# Computed Effects of Nanobody Mutations on Binding to an Agaricomycetes Poly [ADP-ribose] Polymerase

Target, Poly [ADP-ribose] polymerase from Agaricomycetes: MSRQQVKARVGDCAEQYLFHGTRRACHIGDDNNNLNPCNNPDCFFCSILKCSFSMAHVGAHEMFGKGIYTSSCSSKADGYVWNWHMHSHKHTMFLSNVVTGRVQPLYTPDQNRTAPDSGFDSTEGMTTANGGSVQYPETIVYREDAILPSVVVVYTRQQK

Starting nanobody, the first baseline, numbered sequentially along the chain: EVQLVESGGGTVQPGGSLRLSCEVSGTIAKYYGMGWDRQAPGKQRELVATITSSGNTDYADSVKGRFAISRDKDKNTVYLEMNNLKPEDTAVYYCDVESASGWYSRPSRSWGQGTQVTVSS

Every structure and every effect on binding reported here was computed, the effects coming from a structure prediction model's own scoring of the interface; nothing was measured.

## G102D

The first variant replaces Gly102, in the nanobody's CDR3, with aspartate. With no side chain to offer, Gly102 only brushes past target residues Phe44, His57, Val58 and Gly59. The mutation is expected to hurt binding, and the baseline stands. Asp102 does rest against target Val58 and Gly59 and hydrogen-bonds to the backbone of Gly59. Neighbouring binder residue Ser101, however, loses its contact with Gly59 and its hydrogen bond to the backbone of target Ala60. The new contacts probably come at the neighbour's expense.

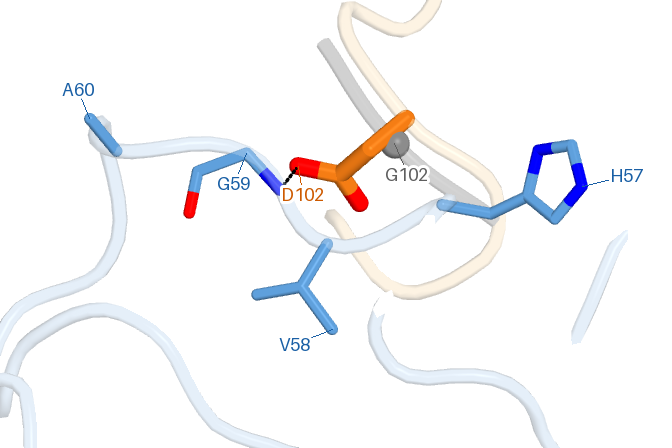
Close-up of G102D, with the old side chain in gray, the new one in orange and target residues His57, Val58, Gly59 and Ala60 in blue. Throughout, dashed lines are the polar contacts of just the one model drawn; the discussion ignores those that don't recur across predictions.

## R106S

Arg106, also in CDR3, lies against target Gly79 and Tyr80 and hydrogen-bonds to the backbone of Gly79, but its positive charge sits close to that of target Lys76. The variant puts serine here. Predicted affinity is essentially unchanged, so the mutation is not carried forward. Ser106 gives up the arginine's contacts, while its backbone forms a hydrogen bond to target Glu62. That new bond may roughly offset what the shorter side chain loses.

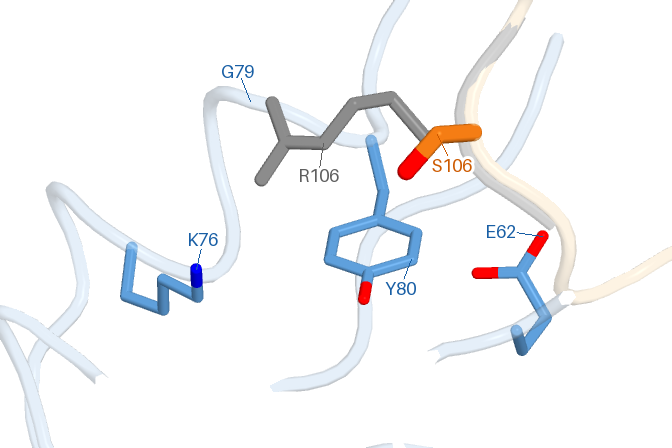
Close-up of R106S, with target residues Glu62, Lys76, Gly79 and Tyr80.

## S54A

Ser54 of the nanobody lies in CDR2 and has no steady contact with the target. Here it becomes alanine, which removes its hydroxyl. The mutation is expected to make no real difference, and the baseline is kept. Ala54 comes only loosely near target Asp42, while binder Tyr104 picks up a contact with the target's own Ser54. A side chain that was doing little at the interface probably costs little to trim.

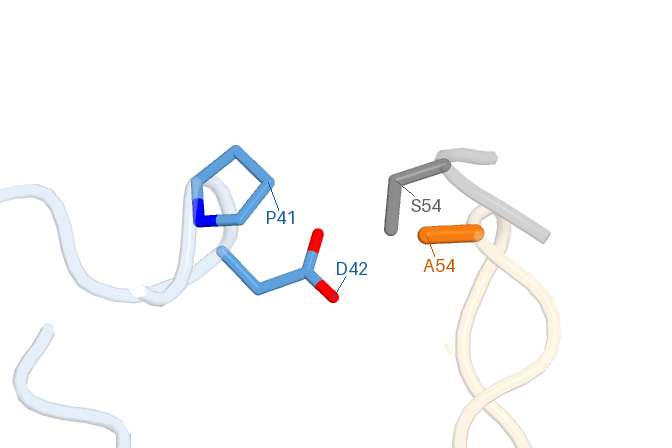
Close-up of S54A, with target residues Pro41 and Asp42.

## Y32H

Tyr32, in CDR1, has only a glancing contact with target Trp84. The variant exchanges it for histidine, a smaller and more polar ring. Affinity is predicted to stay about the same, and the baseline does not change. His32 keeps the same slight contact with Trp84, and binder Tyr104 gains one with target Ser54. One ring seems to stand in for another at a position that contributes little.

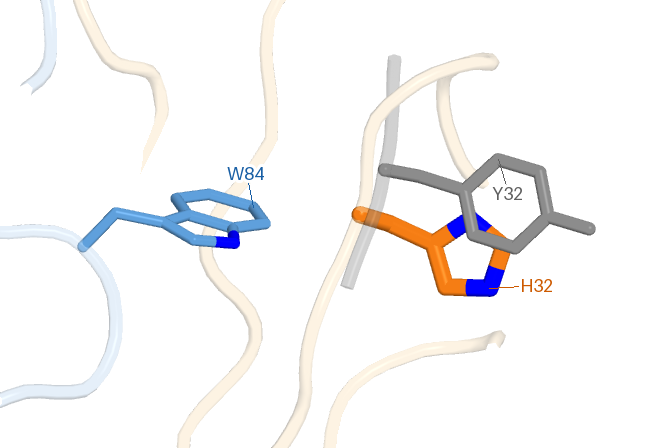
Close-up of Y32H, with target residue Trp84.

## G102F

This variant returns to Gly102, the CDR3 residue that lightly touches target Phe44, His57, Val58 and Gly59, and installs phenylalanine. Predicted affinity is much lower, and the baseline remains as it was. The model does not settle on a reliable placement for Phe102, so no new contacts can be read. A likely reason is size: a bulky ring has to fit where the baseline has no side chain at all.

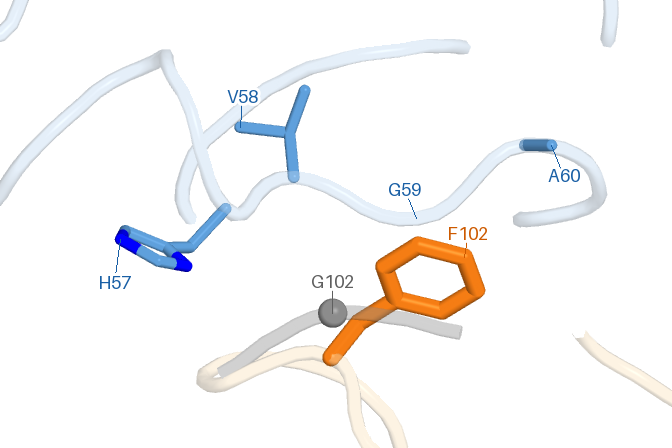
Close-up of G102F, with target residues His57, Val58, Gly59 and Ala60.

## W103T and P107Y

Two CDR3 residues change together. Trp103 is buried among target Phe44, Ser47, Ile48 and His57; its side chain hydrogen-bonds to His57, and its backbone bonds to both Thr22 and His57. Pro107 rests on target Trp82. They become threonine and tyrosine. The pair is expected to hurt binding severely and is dropped. Neither new side chain is positioned with confidence. Losing the large aromatic surface of Trp103 is a plausible cause, though P107Y may share the blame.

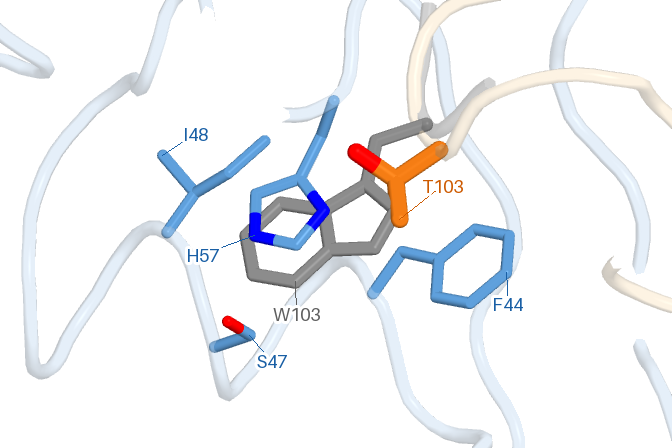
Close-up of W103T, with target residues Phe44, Ser47, Ile48 and His57.

## S101V and Y104M

In CDR3, Ser101 touches target Gly59 and hydrogen-bonds to the backbone of Ala60. Tyr104 reaches a broad patch of the target, His20, Ile48, Phe53, His57, Val58 and Ile68, and hydrogen-bonds to the backbone of Ser54. Valine replaces the first and methionine the second. A large drop in affinity is predicted, leaving the baseline in place. The model gives no dependable position for either newcomer. Neither valine nor methionine can make the side-chain hydrogen bonds of the residues they replace, which may explain part of the loss; the two effects cannot be separated.

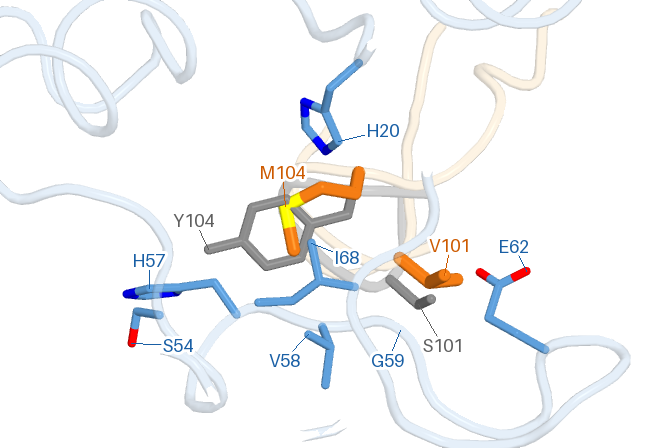
Close-up of Y104M and S101V, with target residues His20, Ser54, His57, Val58, Gly59, Glu62 and Ile68.

## Y31S and T50L

Tyr31, in CDR1, lies against target Phe44 and hydrogen-bonds to His57, while Thr50, in CDR2, sits against His85. The variant makes them serine and leucine. Together they are expected neither to help nor to hurt, and neither is kept. Ser31 still touches Phe44 and now hydrogen-bonds to target Arg23 and Asp42; Leu50 stays against His85. Binder Tyr104 also gains a contact with target Ser54. The new polar bonds may compensate for the lost tyrosine ring, but a gain at one position could equally be hiding a loss at the other.

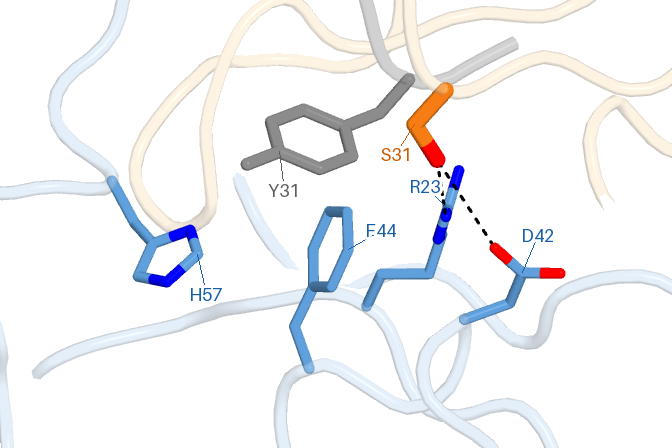
Close-up of Y31S, with target residues Arg23, Asp42, Phe44 and His57.

## Y104F and S105R

Tyr104 is mutated again, this time to phenylalanine, which keeps the ring but lacks the hydroxyl that hydrogen-bonds to the backbone of target Ser54. Beside it, Ser105, which touches and hydrogen-bonds to target Glu62, becomes arginine. Predicted affinity is lower, and the baseline stays. Neither replacement has a trustworthy modelled position. The missing hydroxyl may matter, but S105R could be responsible instead, even though its positive charge would in principle suit Glu62.

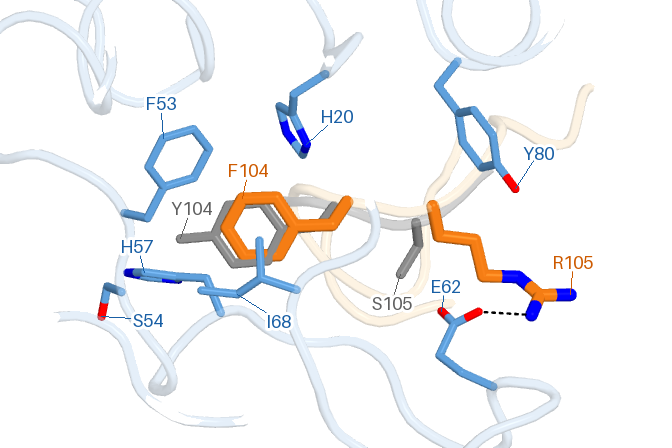
Close-up of Y104F and S105R, with target residues His20, Phe53, Ser54, His57, Glu62, Ile68 and Tyr80.

## S54T

CDR2 residue Ser54, without a steady target contact in the baseline, now becomes threonine, which keeps the hydroxyl and adds a methyl group. No meaningful change in affinity is predicted, and serine is retained. Thr54 makes only a faint contact with target Asp42. As with alanine, a small change at this quiet position seems to have little to act on.

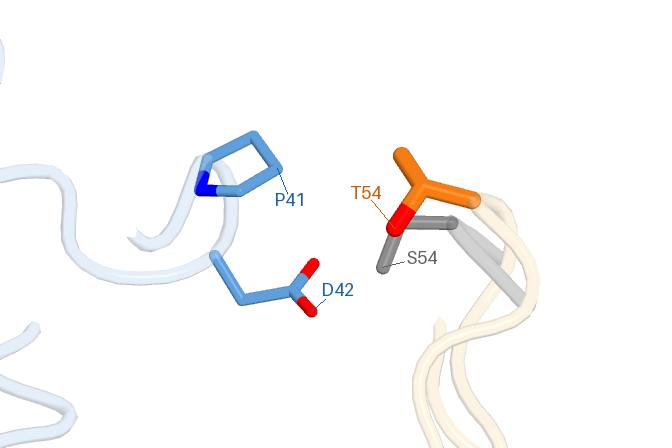
Close-up of S54T, with target residues Pro41 and Asp42.

## T52S and S101R

Thr52, in CDR2, lies against target Trp84, and Ser101, in CDR3, touches Gly59 and hydrogen-bonds to the backbone of Ala60. The variant changes them to serine and arginine. This pair is expected to enhance affinity, and both mutations are carried forward into a new baseline. Ser52 trades the tryptophan contact for a hydrogen bond to target Asp42. Arg101 keeps the bond to the Ala60 backbone and adds a salt bridge with Glu62. Opposite charges attract, so the salt bridge is a reasonable explanation, but the variant does not isolate it from T52S.

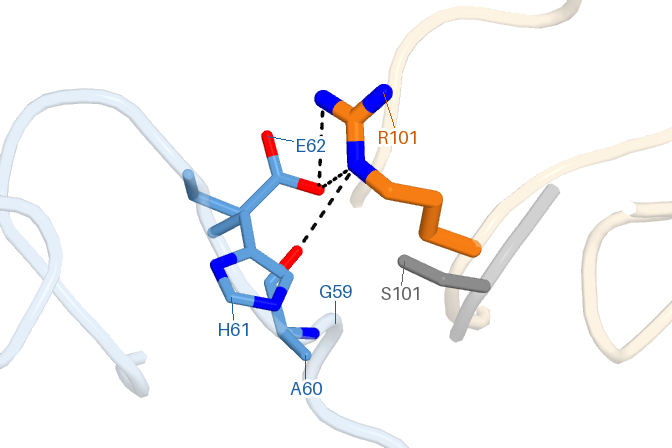
Close-up of S101R, with target residues Gly59, Ala60, His61 and Glu62.

## G33T and P107S

Gly33, in CDR1, just grazes target Trp84, and Pro107, in CDR3, rests on Trp82. Threonine and serine take their places. Binding is expected to suffer badly, so the baseline with Ser52 and Arg101 is kept. The model places neither new residue confidently. Serine offers less nonpolar surface to Trp82 than proline does, which may contribute, but the effect of G33T cannot be told apart from it.

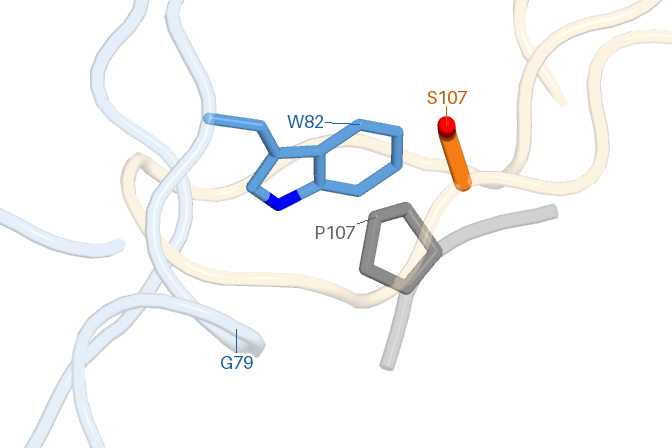
Close-up of P107S, the variant laid onto the earlier design's pose, with target residues Gly79 and Trp82.

## R106M

Arg106 still lies against target Gly79 and Tyr80, hydrogen-bonds to the Gly79 backbone and sits near the like charge of Lys76. Methionine is similarly long but uncharged. The mutation is predicted to reduce affinity greatly, and arginine stays. Met106 has no reliable modelled position. Losing the charge cannot be the whole story, since serine also removes it and was predicted to be neutral, albeit in the earlier baseline. The contacts do not explain the difference.

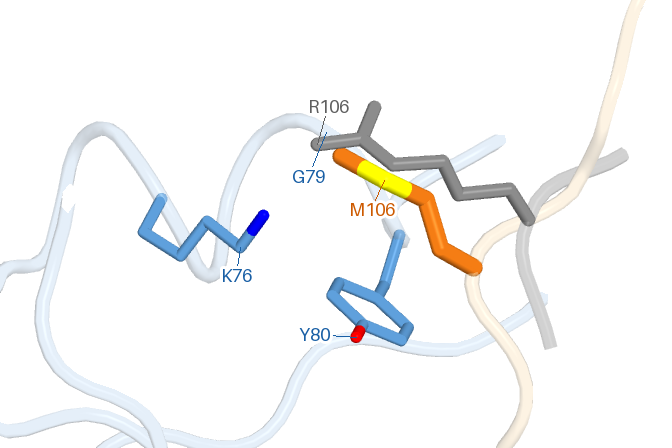
Close-up of R106M, with target residues Lys76, Gly79 and Tyr80.

## Y32S and G33E

Adjacent CDR1 residues Tyr32 and Gly33 both make only slight contact with target Trp84. They become serine and glutamate. Predicted affinity is lower, and neither mutation is retained. Ser32 still grazes Trp84, whereas Glu33 lies against it and hydrogen-bonds to the backbone of target His85. Binder Asp58 also gains a contact with His85, but binder Glu98 loses its own with Trp84. The added contacts evidently do not make up for the changes elsewhere, and the contacts alone do not show why.

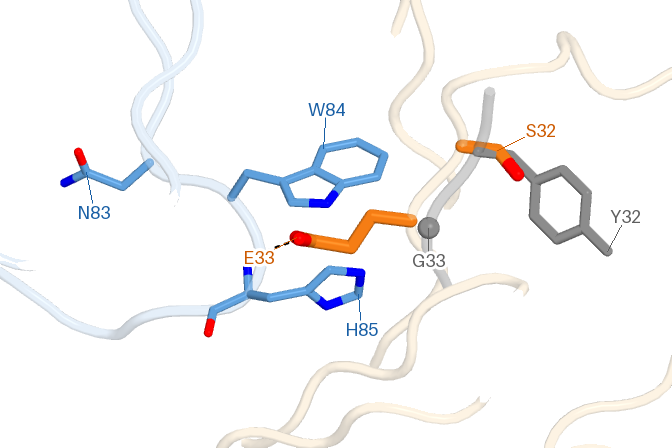
Close-up of G33E and Y32S, the old binder laid onto the new pose, with target residues Asn83, Trp84 and His85.

## S54I and E98P

In the current baseline, CDR2 residue Ser54 hydrogen-bonds to target Asp42, and CDR3 residue Glu98 lies against Trp82 and Trp84 and hydrogen-bonds to His85. Isoleucine and proline replace them. The two together are expected to hurt binding severely, and both are rejected. Neither is confidently placed. Both new side chains are nonpolar and cannot replace the lost hydrogen bonds, a likely part of the problem, though the share of each is unknown.

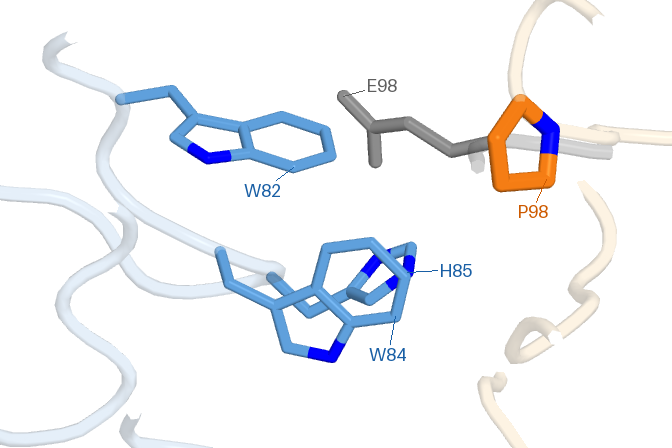
Close-up of E98P, the variant laid onto the earlier design's pose, with target residues Trp82, Trp84 and His85.

## G33F

Gly33, with its faint contact to target Trp84, is now changed alone, to phenylalanine. The mutation is expected to enhance affinity by a large margin, and Phe33 joins the baseline. Its ring settles against target Arg23, Asp42 and His85. Elsewhere there is exchange: binder Arg101 swaps its salt bridge with Glu62 and its bond to the Ala60 backbone for a hydrogen bond to the backbone of His61, Tyr31 loses its bond to His57, and Arg109 reaches Trp84. The broad aromatic surface, absent from glycine, threonine and glutamate alike, probably accounts for the gain.

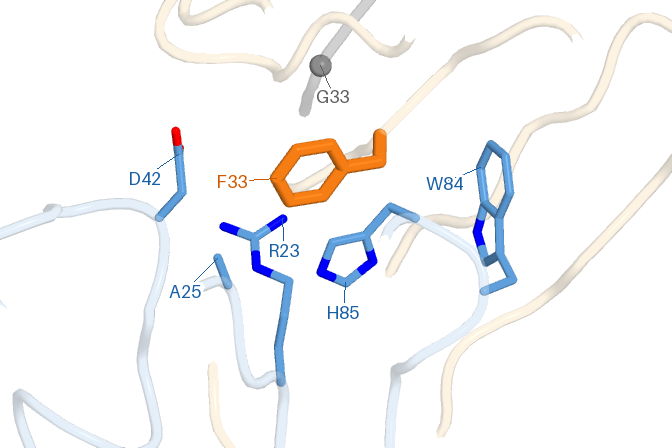
Close-up of G33F, with target residues Arg23, Ala25, Asp42, Trp84 and His85.

## E98S and P107D

Glu98 lies against target Trp82 and Trp84 and now hydrogen-bonds to Trp84; Pro107 rests on Tyr80 and Trp82. These CDR3 residues become serine and aspartate. The pair is expected to reduce affinity, so the baseline is unchanged. Ser98 keeps only Trp84, while Asp107 touches Trp82 and forms a salt bridge with target Arg23. Binder Ala100 loses Trp82, and Arg101 its bond to the His61 backbone. Reduced contact with the tryptophans may outweigh the new salt bridge.

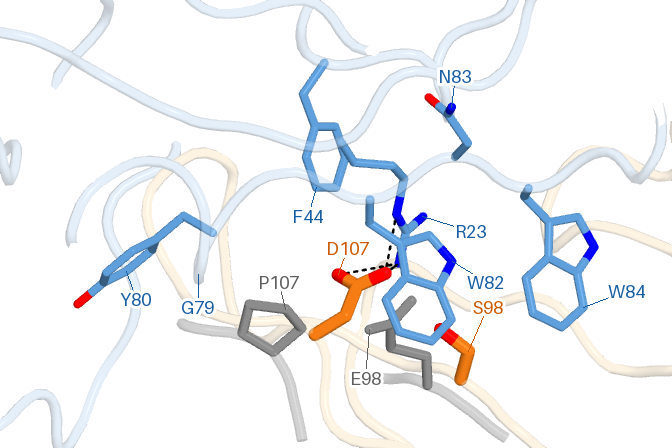
Close-up of P107D and E98S, with target residues Arg23, Phe44, Gly79, Tyr80, Trp82, Asn83 and Trp84.

## Final design

The best design is the starting nanobody with T52S, S101R and G33F. Its predicted affinity is far higher than that of the start, although its modelled interface is only moderately confident.

Final nanobody: EVQLVESGGGTVQPGGSLRLSCEVSGTIAKYYFMGWDRQAPGKQRELVATISSSGNTDYADSVKGRFAISRDKDKNTVYLEMNNLKPEDTAVYYCDVESARGWYSRPSRSWGQGTQVTVSS

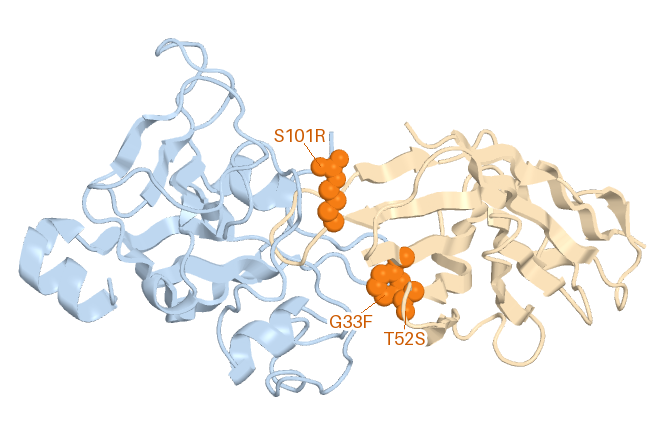
The whole final complex, target in pale blue and binder in pale orange, with the side chains that differ from the start as orange spheres.

## What this target wants from a binder

The predictions favor an aromatic anchor in CDR3. Trp103 and Tyr104 fill the surface around target Phe44, Ile48, His57 and Val58, and every variant that alters either is expected to hurt, though always alongside a second mutation. Next to them, position 102 favors glycine: aspartate is predicted to be worse and phenylalanine much worse.

Position 33 favors a large aromatic side chain beside target Arg23, Asp42 and His85. Threonine and glutamate look unfavorable there, but each was tested with a partner. Arginine at 101 and serine at 52 are favored as a pair, offering polar or charged groups near target Glu62, His61 and Asp42.

Facing target Tyr80, Trp82 and Trp84, Glu98 and Pro107 are best left alone on present evidence, although no variant isolates either. Arg106 is less clear, with serine predicted neutral and methionine very harmful. Position 54 tolerates alanine or threonine, and position 32 tolerates histidine, so small changes there promise little. Above all, the predictions advise against trading CDR3's aromatic and polar contacts for generic nonpolar side chains.